User: The target is the stress-response A/B barrel domain-containing protein from Emticicia.

Target sequence: MQHFQIKCVIFVSYYRILFGFKKMSQAQKKSLLRYLMPAMALGMFAFLMVAYGSAYTPPKAQKQRIVCFKFKQGTSAEAIKKHMADFQDLKRQMPEIAAYSAGETFGEDNSKAEYDVMHYLTFRTEAEVEKFRESTQYKAFEKANEANWDKVLVINSEIK

Starting nanobody, numbered sequentially along the chain: DVQLQESGGGSVQAGGSLTLSCTASGLTSNNYYFGWYRQAPGKERELIATINSEGITNYKDSVQGRFIITRDNTGDNTKSTVTLQMNRLKPEDTAVYYCNTYDRDTRKDTWGQGTRVTVSS

The predicted pose of the binder on its target:
Amino acid sequence: MQHFQIKCVIFVSYYRILFGFKKMSQAQKKSLLRYLMPAMALGMFAFLMVAYGSAYTPPKAQKQRIVCFKFKQGTSAEAIKKHMADFQDLKRQMPEIAAYSAGETFGEDNSKAEYDVMHYLTFRTEAEVEKFRESTQYKAFEKANEANWDKVLVINSEIK
Amino acid sequence: DVQLQESGGGSVQAGGSLTLSCTASGLTSNNYYFGWYRQAPGKERELIATINSEGITNYKDSVQGRFIITRDNTGDNTKSTVTLQMNRLKPEDTAVYYCNTYDRDTRKDTWGQGTRVTVSS
Repeated sequence: MQHFQIKCVIFVSYYRILFGFKKMSQAQKKSLLRYLMPAMALGMFAFLMVAYGSAYTPPKAQKQRIVCFKFKQGTSAEAIKKHMADFQDLKRQMPEIAAYSAGETFGEDNSKAEYDVMHYLTFRTEAEVEKFRESTQYKAFEKANEANWDKVLVINSEIK
Repeated sequence: DVQLQESGGGSVQAGGSLTLSCTASGLTSNNYYFGWYRQAPGKERELIATINSEGITNYKDSVQGRFIITRDNTGDNTKSTVTLQMNRLKPEDTAVYYCNTYDRDTRKDTWGQGTRVTVSS
């Protein structure tokens, strides 16, 4: 019966691995190590990938915050670059920010976008959003850049 | 090139204190941010304390009031020492602690090698 032979082969394979190594010649040990070392390295790499994947917990129910800015007409490229850099620097100052990305907006159907830039942030809780919004660091960012803003859009949402 | 040397890690019992130190060299300006990160086994590296180029600090809620980040920039713009005073340590503070600096001009991060902190109950 094919199932019985499979069970025997599995059993013999375990026995061969556990006890056969002790009874092998030096040449057989060297040959086995030559092939076994890559397999063990692959197994350890696979284990590390599984452990990394298991330890990597996607952000739990995330609070999203989108902040868009329209700059006043005549705002220089240097001032916009400074604004973007200053906002990005908040990620390095504020543990509350889980993820951050930003960029220039683009239009649709030959229309210009209503805002010039978009900042996307995620937080773990609503309390973290409030801490960010009321922080000395964010207020300093606002004070340093707000003279250039025509209008601001803020959208808070929850990732599900 | 910027180099960071961390020290001060070790083992303490819960309720104890440790001071971590990060000596930065090769700085090219006053425009660096510093941060302390930690990574517990099986968890993501997390930012826990920051100090910007103007001395403004921020802390993760879990360490607020217990940890104090300070920065010494005395006289020599090529060097700085950043300190993390950790008080009232808890077993959940057990992690490898990393110093980080961010150069605002080049937008380059530099990381320390990490120093292990173990807090036993």

Reply: All structures and effects on binding discussed here are computed, not measured.

User: The binder's Arg104, in CDR3, forms salt bridges with the target's Asp86 and Asp89. Should the R104E mutant bind worse than the starting design, our baseline?

Reply: Yes, it is predicted to bind worse, and no reliable pose emerges. Glutamate puts a negative charge beside two aspartates, probably turning attraction into repulsion. The baseline stays.

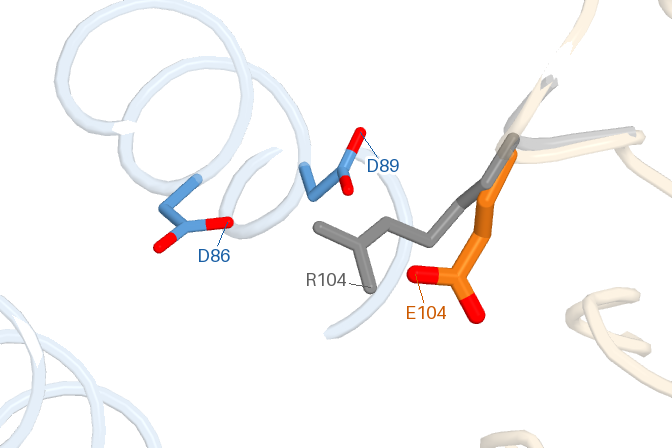
R104E is overlaid on the earlier pose, with the old side chain gray, the new one orange and the target's Asp86 and Asp89 blue. Here and below, any dashes link polar atoms that lie close in one sampled model; the description keeps to bonds found in a majority of the models.

User: Asn52 in CDR2 hydrogen-bonds to and rests against the target's Gln93, while Tyr102 in CDR3 lies against the target's Arg92. Does N52F/Y102K strengthen, weaken or preserve binding?

Reply: It weakens it greatly, by this estimate, and the binder cannot be placed with confidence. Phenylalanine cannot make asparagine's hydrogen bond, and lysine may repel Arg92, but either mutation or both could be responsible.

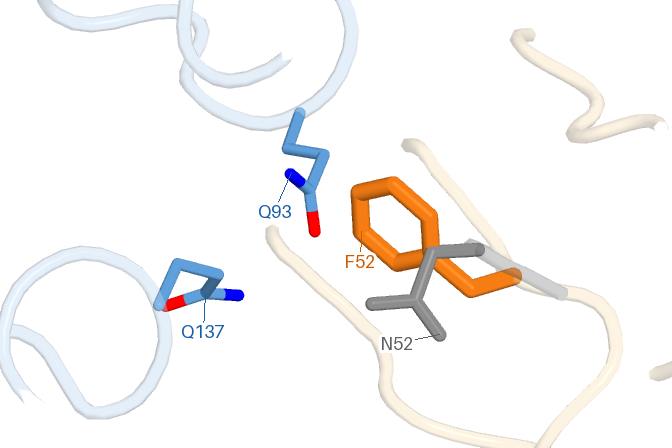
N52F is overlaid on the earlier pose beside the target's Gln93 and Gln137.

User: Will Y102M, replacing only that ring against Arg92, let the binder engage more strongly?

Reply: No, about as strongly in the prediction, so Tyr102 stays. Met102 still lies against Arg92, which gains a contact with the binder's Leu47 and a hydrogen bond with its Asn100. Arg104 loses its salt bridges, however, so the gains and losses may cancel.

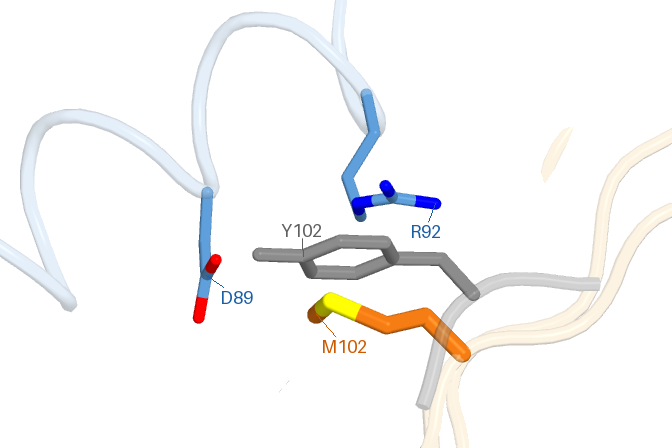
Y102M is shown with the target's Asp89 and Arg92.

User: Tyr33 in CDR1 sits against the target's Asp89 and Gln93, and the backbone of Thr57 in CDR2 hydrogen-bonds to the target's Gln137. Should Y33A/T57D bind worse than the baseline?

Reply: Yes, weaker binding is expected, with no dependable pose. Alanine removes the ring and may leave a gap, while aspartate could keep a backbone bond but adds a charge. Their effects cannot be separated.

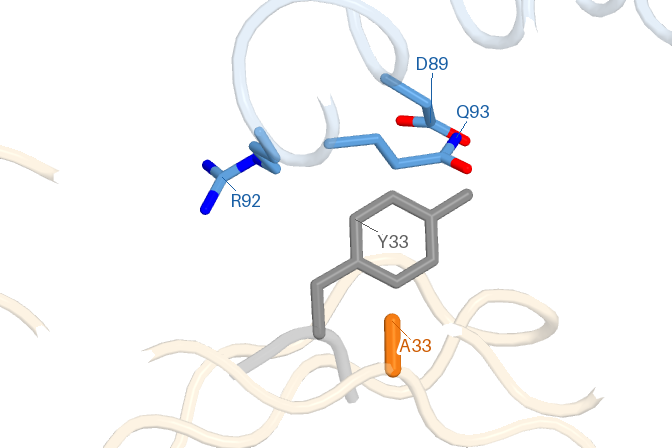
Y33A is shown with the target's Asp89, Arg92 and Gln93.

User: What is your estimate for R104M, at the arginine that pairs with Asp86 and Asp89?

Reply: It weakens predicted binding and leaves the pose uncertain. Methionine is long and flexible but neutral, which suggests that reach without positive charge does not satisfy this acidic patch.

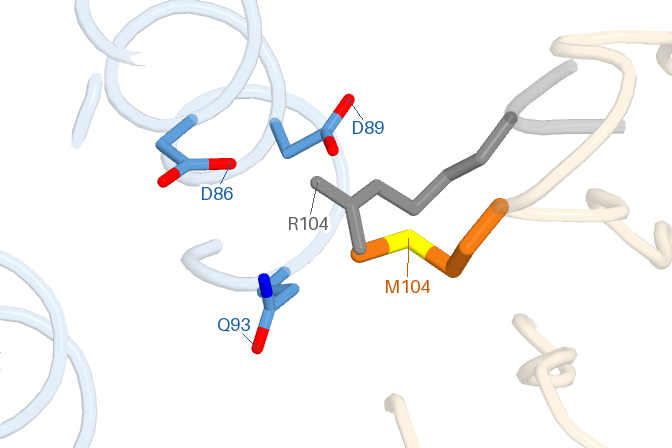
R104M is shown with the target's Asp86, Asp89 and Gln93.

User: Asn58 in CDR2 touches the target's Pro95 and hydrogen-bonds to its Glu96 and the backbone of its Gln93. Will N58F engage more strongly?

Reply: No, far less strongly, according to the prediction. No convincing pose is found. Phenylalanine's side chain cannot donate a hydrogen bond, so it may cover polar groups on the target without giving them a partner.

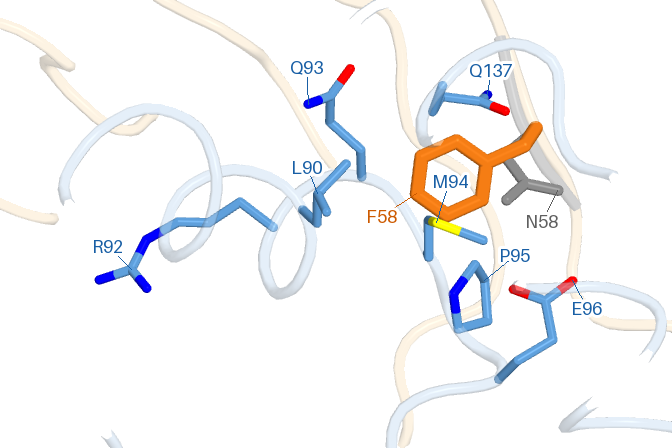
N58F is overlaid on the earlier pose near the target's Gln93, Met94, Pro95 and Glu96.

User: The binder's Tyr33 lies against Asp89 and Gln93, and Thr50 in CDR2 touches Gln93 and hydrogen-bonds to its backbone. Should Y33F/T50H bind worse than the baseline?

Reply: No, it is predicted to bind better and becomes the new baseline. Phe33 keeps the same contacts without the hydroxyl. His50 still touches Gln93 but bonds to the backbone of the target's Arg92 instead. A ring that is easier to bury or the relocated bond could help, though this pair does not tell us which.

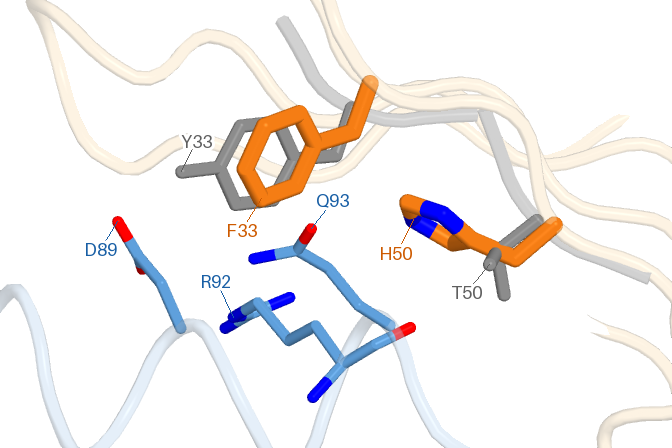
Y33F/T50H is shown with the target's Asp89, Arg92 and Gln93.

User: The binder's His50 now bonds to the Arg92 backbone, and its Asn52 to Gln93. Does H50T/N52T strengthen, weaken or preserve binding?

Reply: It weakens it sharply, by this estimate. The binder shifts, leaving Thr50 just grazing Arg92 and Gln93, and Thr52 without a lasting contact. Phe33 loses Asp89 and Arg104 loses Asp86, and new contacts, including a salt bridge from the binder's Arg107 to Asp86, apparently do not compensate. Thr50 was tolerated in the starting design, so suspicion falls on Thr52, which may be too short to bond to Gln93.

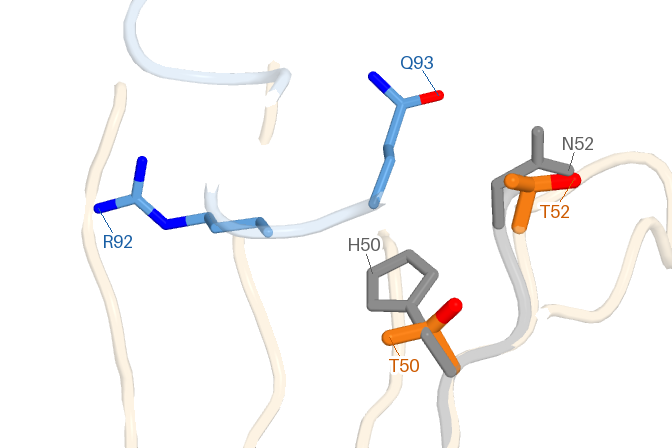
H50T/N52T is shown by the target's Arg92 and Gln93, with the old binder overlaid on the new pose.

User: Will Y102F, at the CDR3 tyrosine resting on Arg92, let the binder engage more strongly?

Reply: Yes, more strongly in the prediction, and Phe102 joins the baseline. The ring still rests on Arg92, so the contacts alone do not explain the gain. Perhaps it keeps a flat face for the arginine while shedding a hydroxyl that is costly to remove from water.

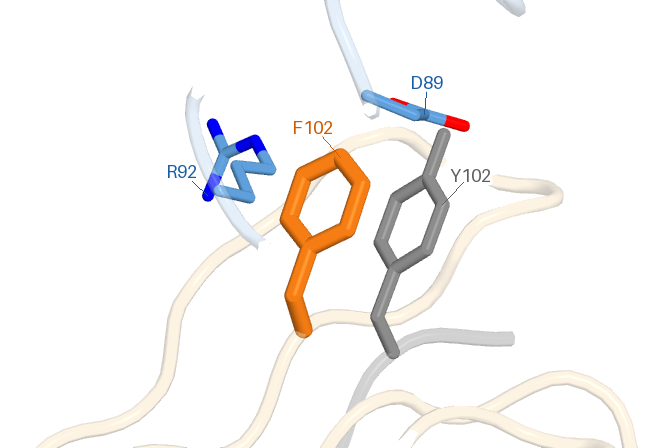
Y102F is shown with the target's Asp89 and Arg92.

User: The binder's His50 touches Arg92 and Gln93 and bonds to the Arg92 backbone. Should H50T alone bind worse than the baseline?

Reply: No, predicted binding is about the same, and His50 stays. Thr50 touches Gln93 and bonds to its backbone again, while the binder's Asn58 gains a hydrogen bond to the target's Lys131. Either residue seems to serve. That points toward N52T for the earlier loss and Y33F for the earlier gain, although the baseline has since changed.

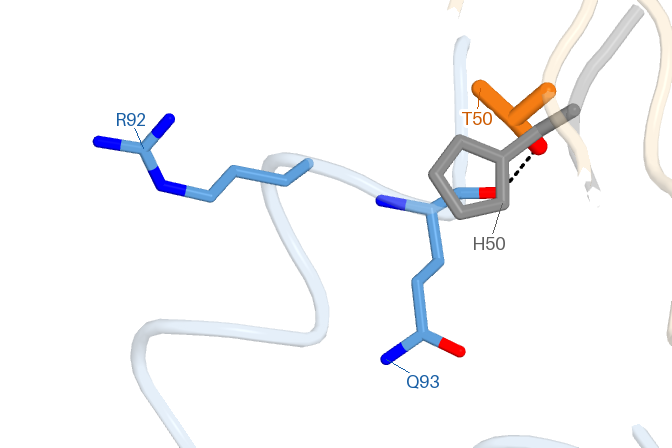
H50T is shown with the target's Arg92 and Gln93.

User: What is your estimate for R104G, which removes the side chain bridging to Asp86 and Asp89?

Reply: It greatly weakens computed binding. The pose moves, and Gly104 only brushes the target's Lys81 and Ala85. The binder's Phe33 trades Gln93 for Ala85, its His50 bonds to Asp89 instead of Arg92, and its Leu47 leaves Pro95. The arginine may help hold the whole binder in register.

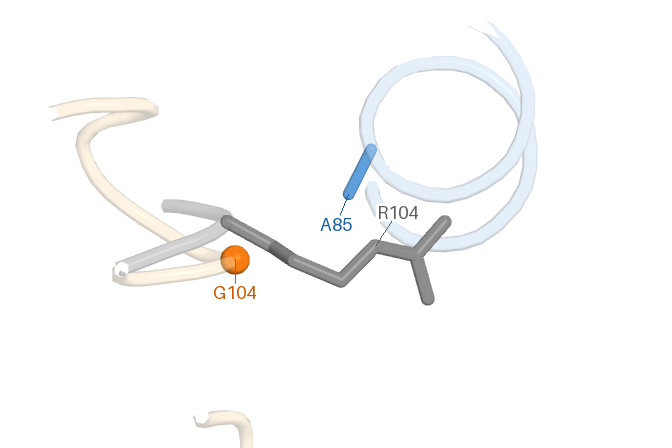
R104G is shown near the target's Ala85, with the old binder overlaid on the new pose.

User: Tyr59 in CDR2 hydrogen-bonds through its backbone to the target's Lys131. Will Y59R engage more strongly?

Reply: No, it is expected to engage about as strongly, so Tyr59 stays. Arg59 makes only glancing contact with Pro95 and Lys131, and the binder's Asn58 gains a bond to the Gln93 backbone. The side chain at position 59 probably contributes little.

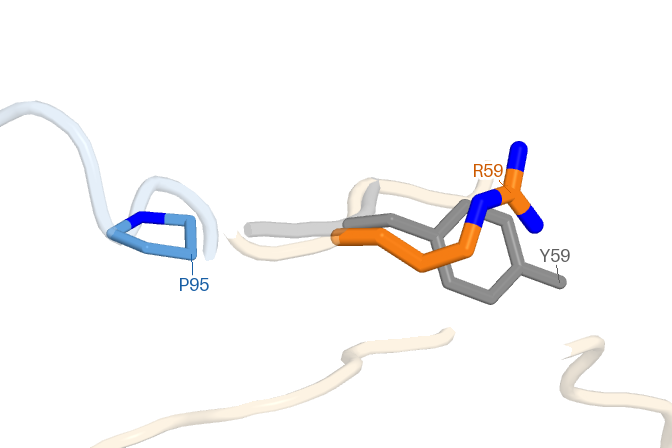
Y59R is shown with the target's Pro95.

User: Should R104T, which puts threonine in place of the arginine paired with Asp86 and Asp89, bind worse than the baseline?

Reply: Yes, far worse in the prediction, with no trustworthy pose. Threonine can form hydrogen bonds, but it probably lacks both the reach and the charge to hold those aspartates.

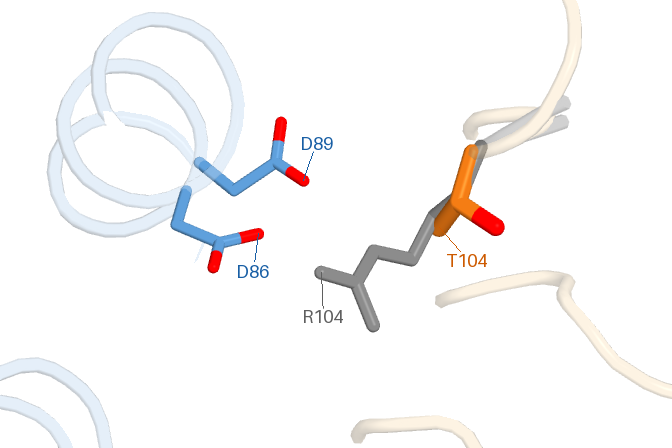
R104T is overlaid on the earlier pose beside the target's Asp86 and Asp89.

User: In the current baseline, the binder's Asn58 lies against the target's Met94 and Pro95. Does N58W strengthen, weaken or preserve binding?

Reply: It strengthens it, by this estimate, and Trp58 is carried forward. It spreads over the target's loop at Met94, Pro95 and Glu96, and hydrogen-bonds to Glu96. This apparently outweighs the binder's lost contacts from His50 to the Arg92 backbone, Tyr59 to Lys131 and Lys60 to Pro95. Tryptophan combines a broad ring with an NH donor, which may explain why it fares better than phenylalanine, though the two enter different baselines.

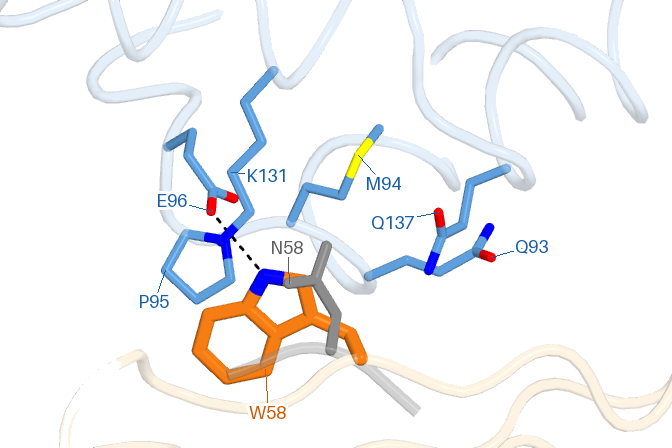
N58W is shown with the target's Gln93, Met94, Pro95, Glu96, Lys131 and Gln137.

User: The binder's Phe33 rests on Asp89 and Gln93, while Glu54 in CDR2 hardly reaches the target's Ala140. Will F33M/E54W engage more strongly?

Reply: No, it is predicted to engage far less strongly, and its placement is unresolved. Flexible methionine may be a poor substitute for a flat ring, or tryptophan may crowd the edge of the interface. Neither can be blamed alone.

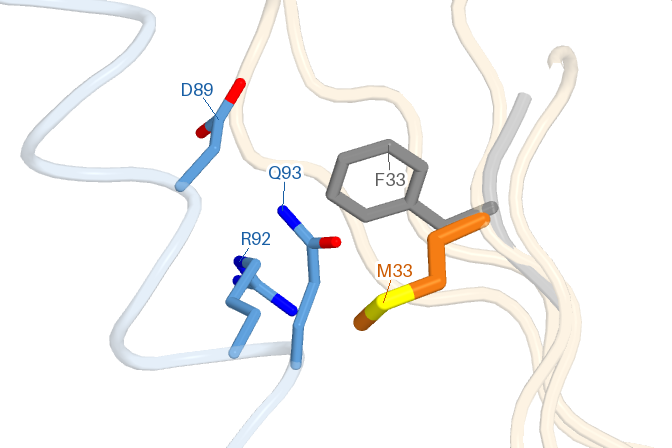
F33M is overlaid on the earlier pose near the target's Asp89, Arg92 and Gln93.

User: Should R104N, which offers Asp86 and Asp89 an amide in place of their arginine partner, bind worse than the baseline?

Reply: Yes, much weaker binding is expected, again without a reliable pose. Asparagine is short and neutral, so the loss of the salt bridges is the likely cause.

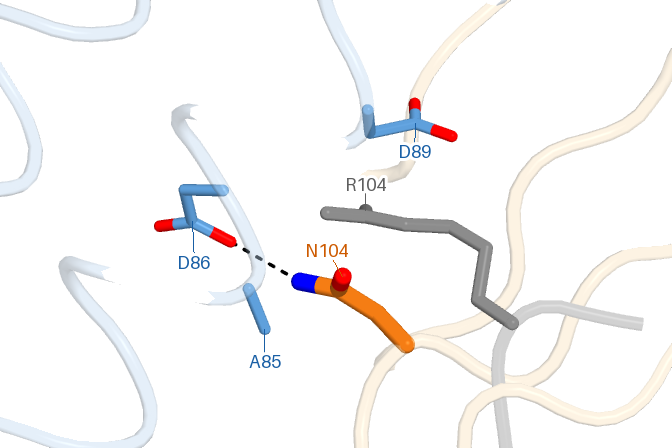
R104N is shown with the target's Ala85, Asp86 and Asp89.

User: Ile56 in CDR2 nestles against Thr136 and Gln137 on a target helix. What is your estimate for I56V?

Reply: It weakens predicted binding, so Ile56 stays. Val56 touches the same residues, but with one carbon fewer it probably fills the space less snugly.

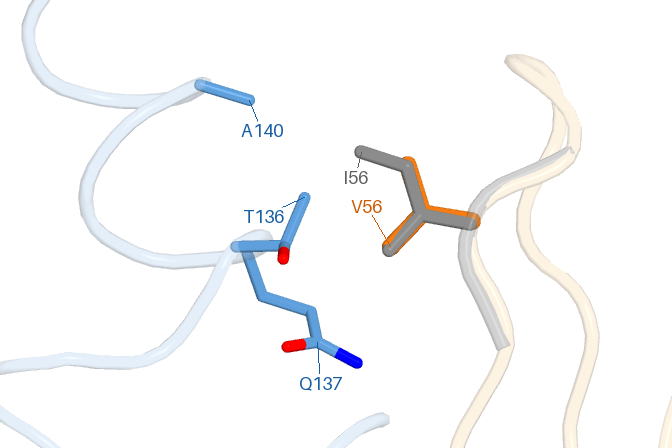
I56V is shown with the target's Thr136, Gln137 and Ala140.

User: Which design comes out best, and what does this target want from a binder?

Reply: The best is Y33F/T50H/N58W/Y102F, predicted to bind far better than the start, with a confidently modelled interface.

Its sequence: DVQLQESGGGSVQAGGSLTLSCTASGLTSNNYFFGWYRQAPGKERELIAHINSEGITWYKDSVQGRFIITRDNTGDNTKSTVTLQMNRLKPEDTAVYYCNTFDRDTRKDTWGQGTRVTVSS

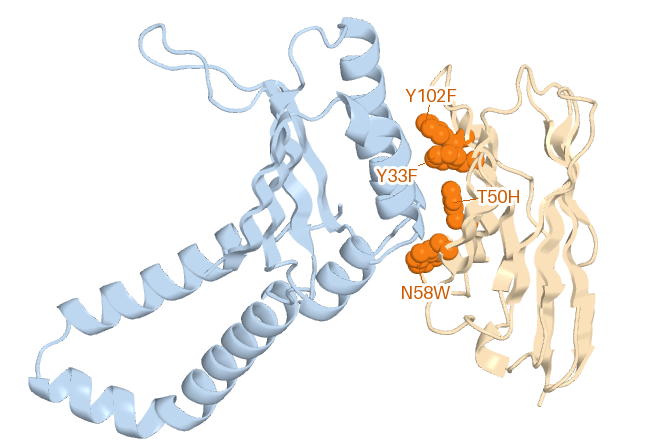
The whole complex is shown with the target pale blue, the binder pale orange and the side chains that differ from the start as orange spheres.

Along the target's helix from Asp86 to Gln93, the predictions favor complementary charges and aromatic rings. The binder's Arg104 pairs with Asp86 and Asp89, its Arg107 with Asp89 and its Asp109 with Arg92. Phenylalanine suits binder position 102, against Arg92, and position 33, against Asp89 and Gln93. The binder's Asn52 hydrogen-bonds to Gln93, while position 50 accepts histidine or threonine.

On the adjoining target loop, they favor tryptophan at binder position 58, covering the surface while bonding to Glu96, with the framework's Leu47 against Pro95. Farther along, the binder's Ile56 fits against Thr136 and Gln137, its Thr57 backbone bonds to Gln137 and its Asp61 pairs with Lys131.

The predictions argue against neutral or acidic replacements for Arg104, phenylalanine at 58 and shortening Ile56. Removing the ring at 33 or replacing Asn52 also looks risky, although that evidence comes only from paired mutations.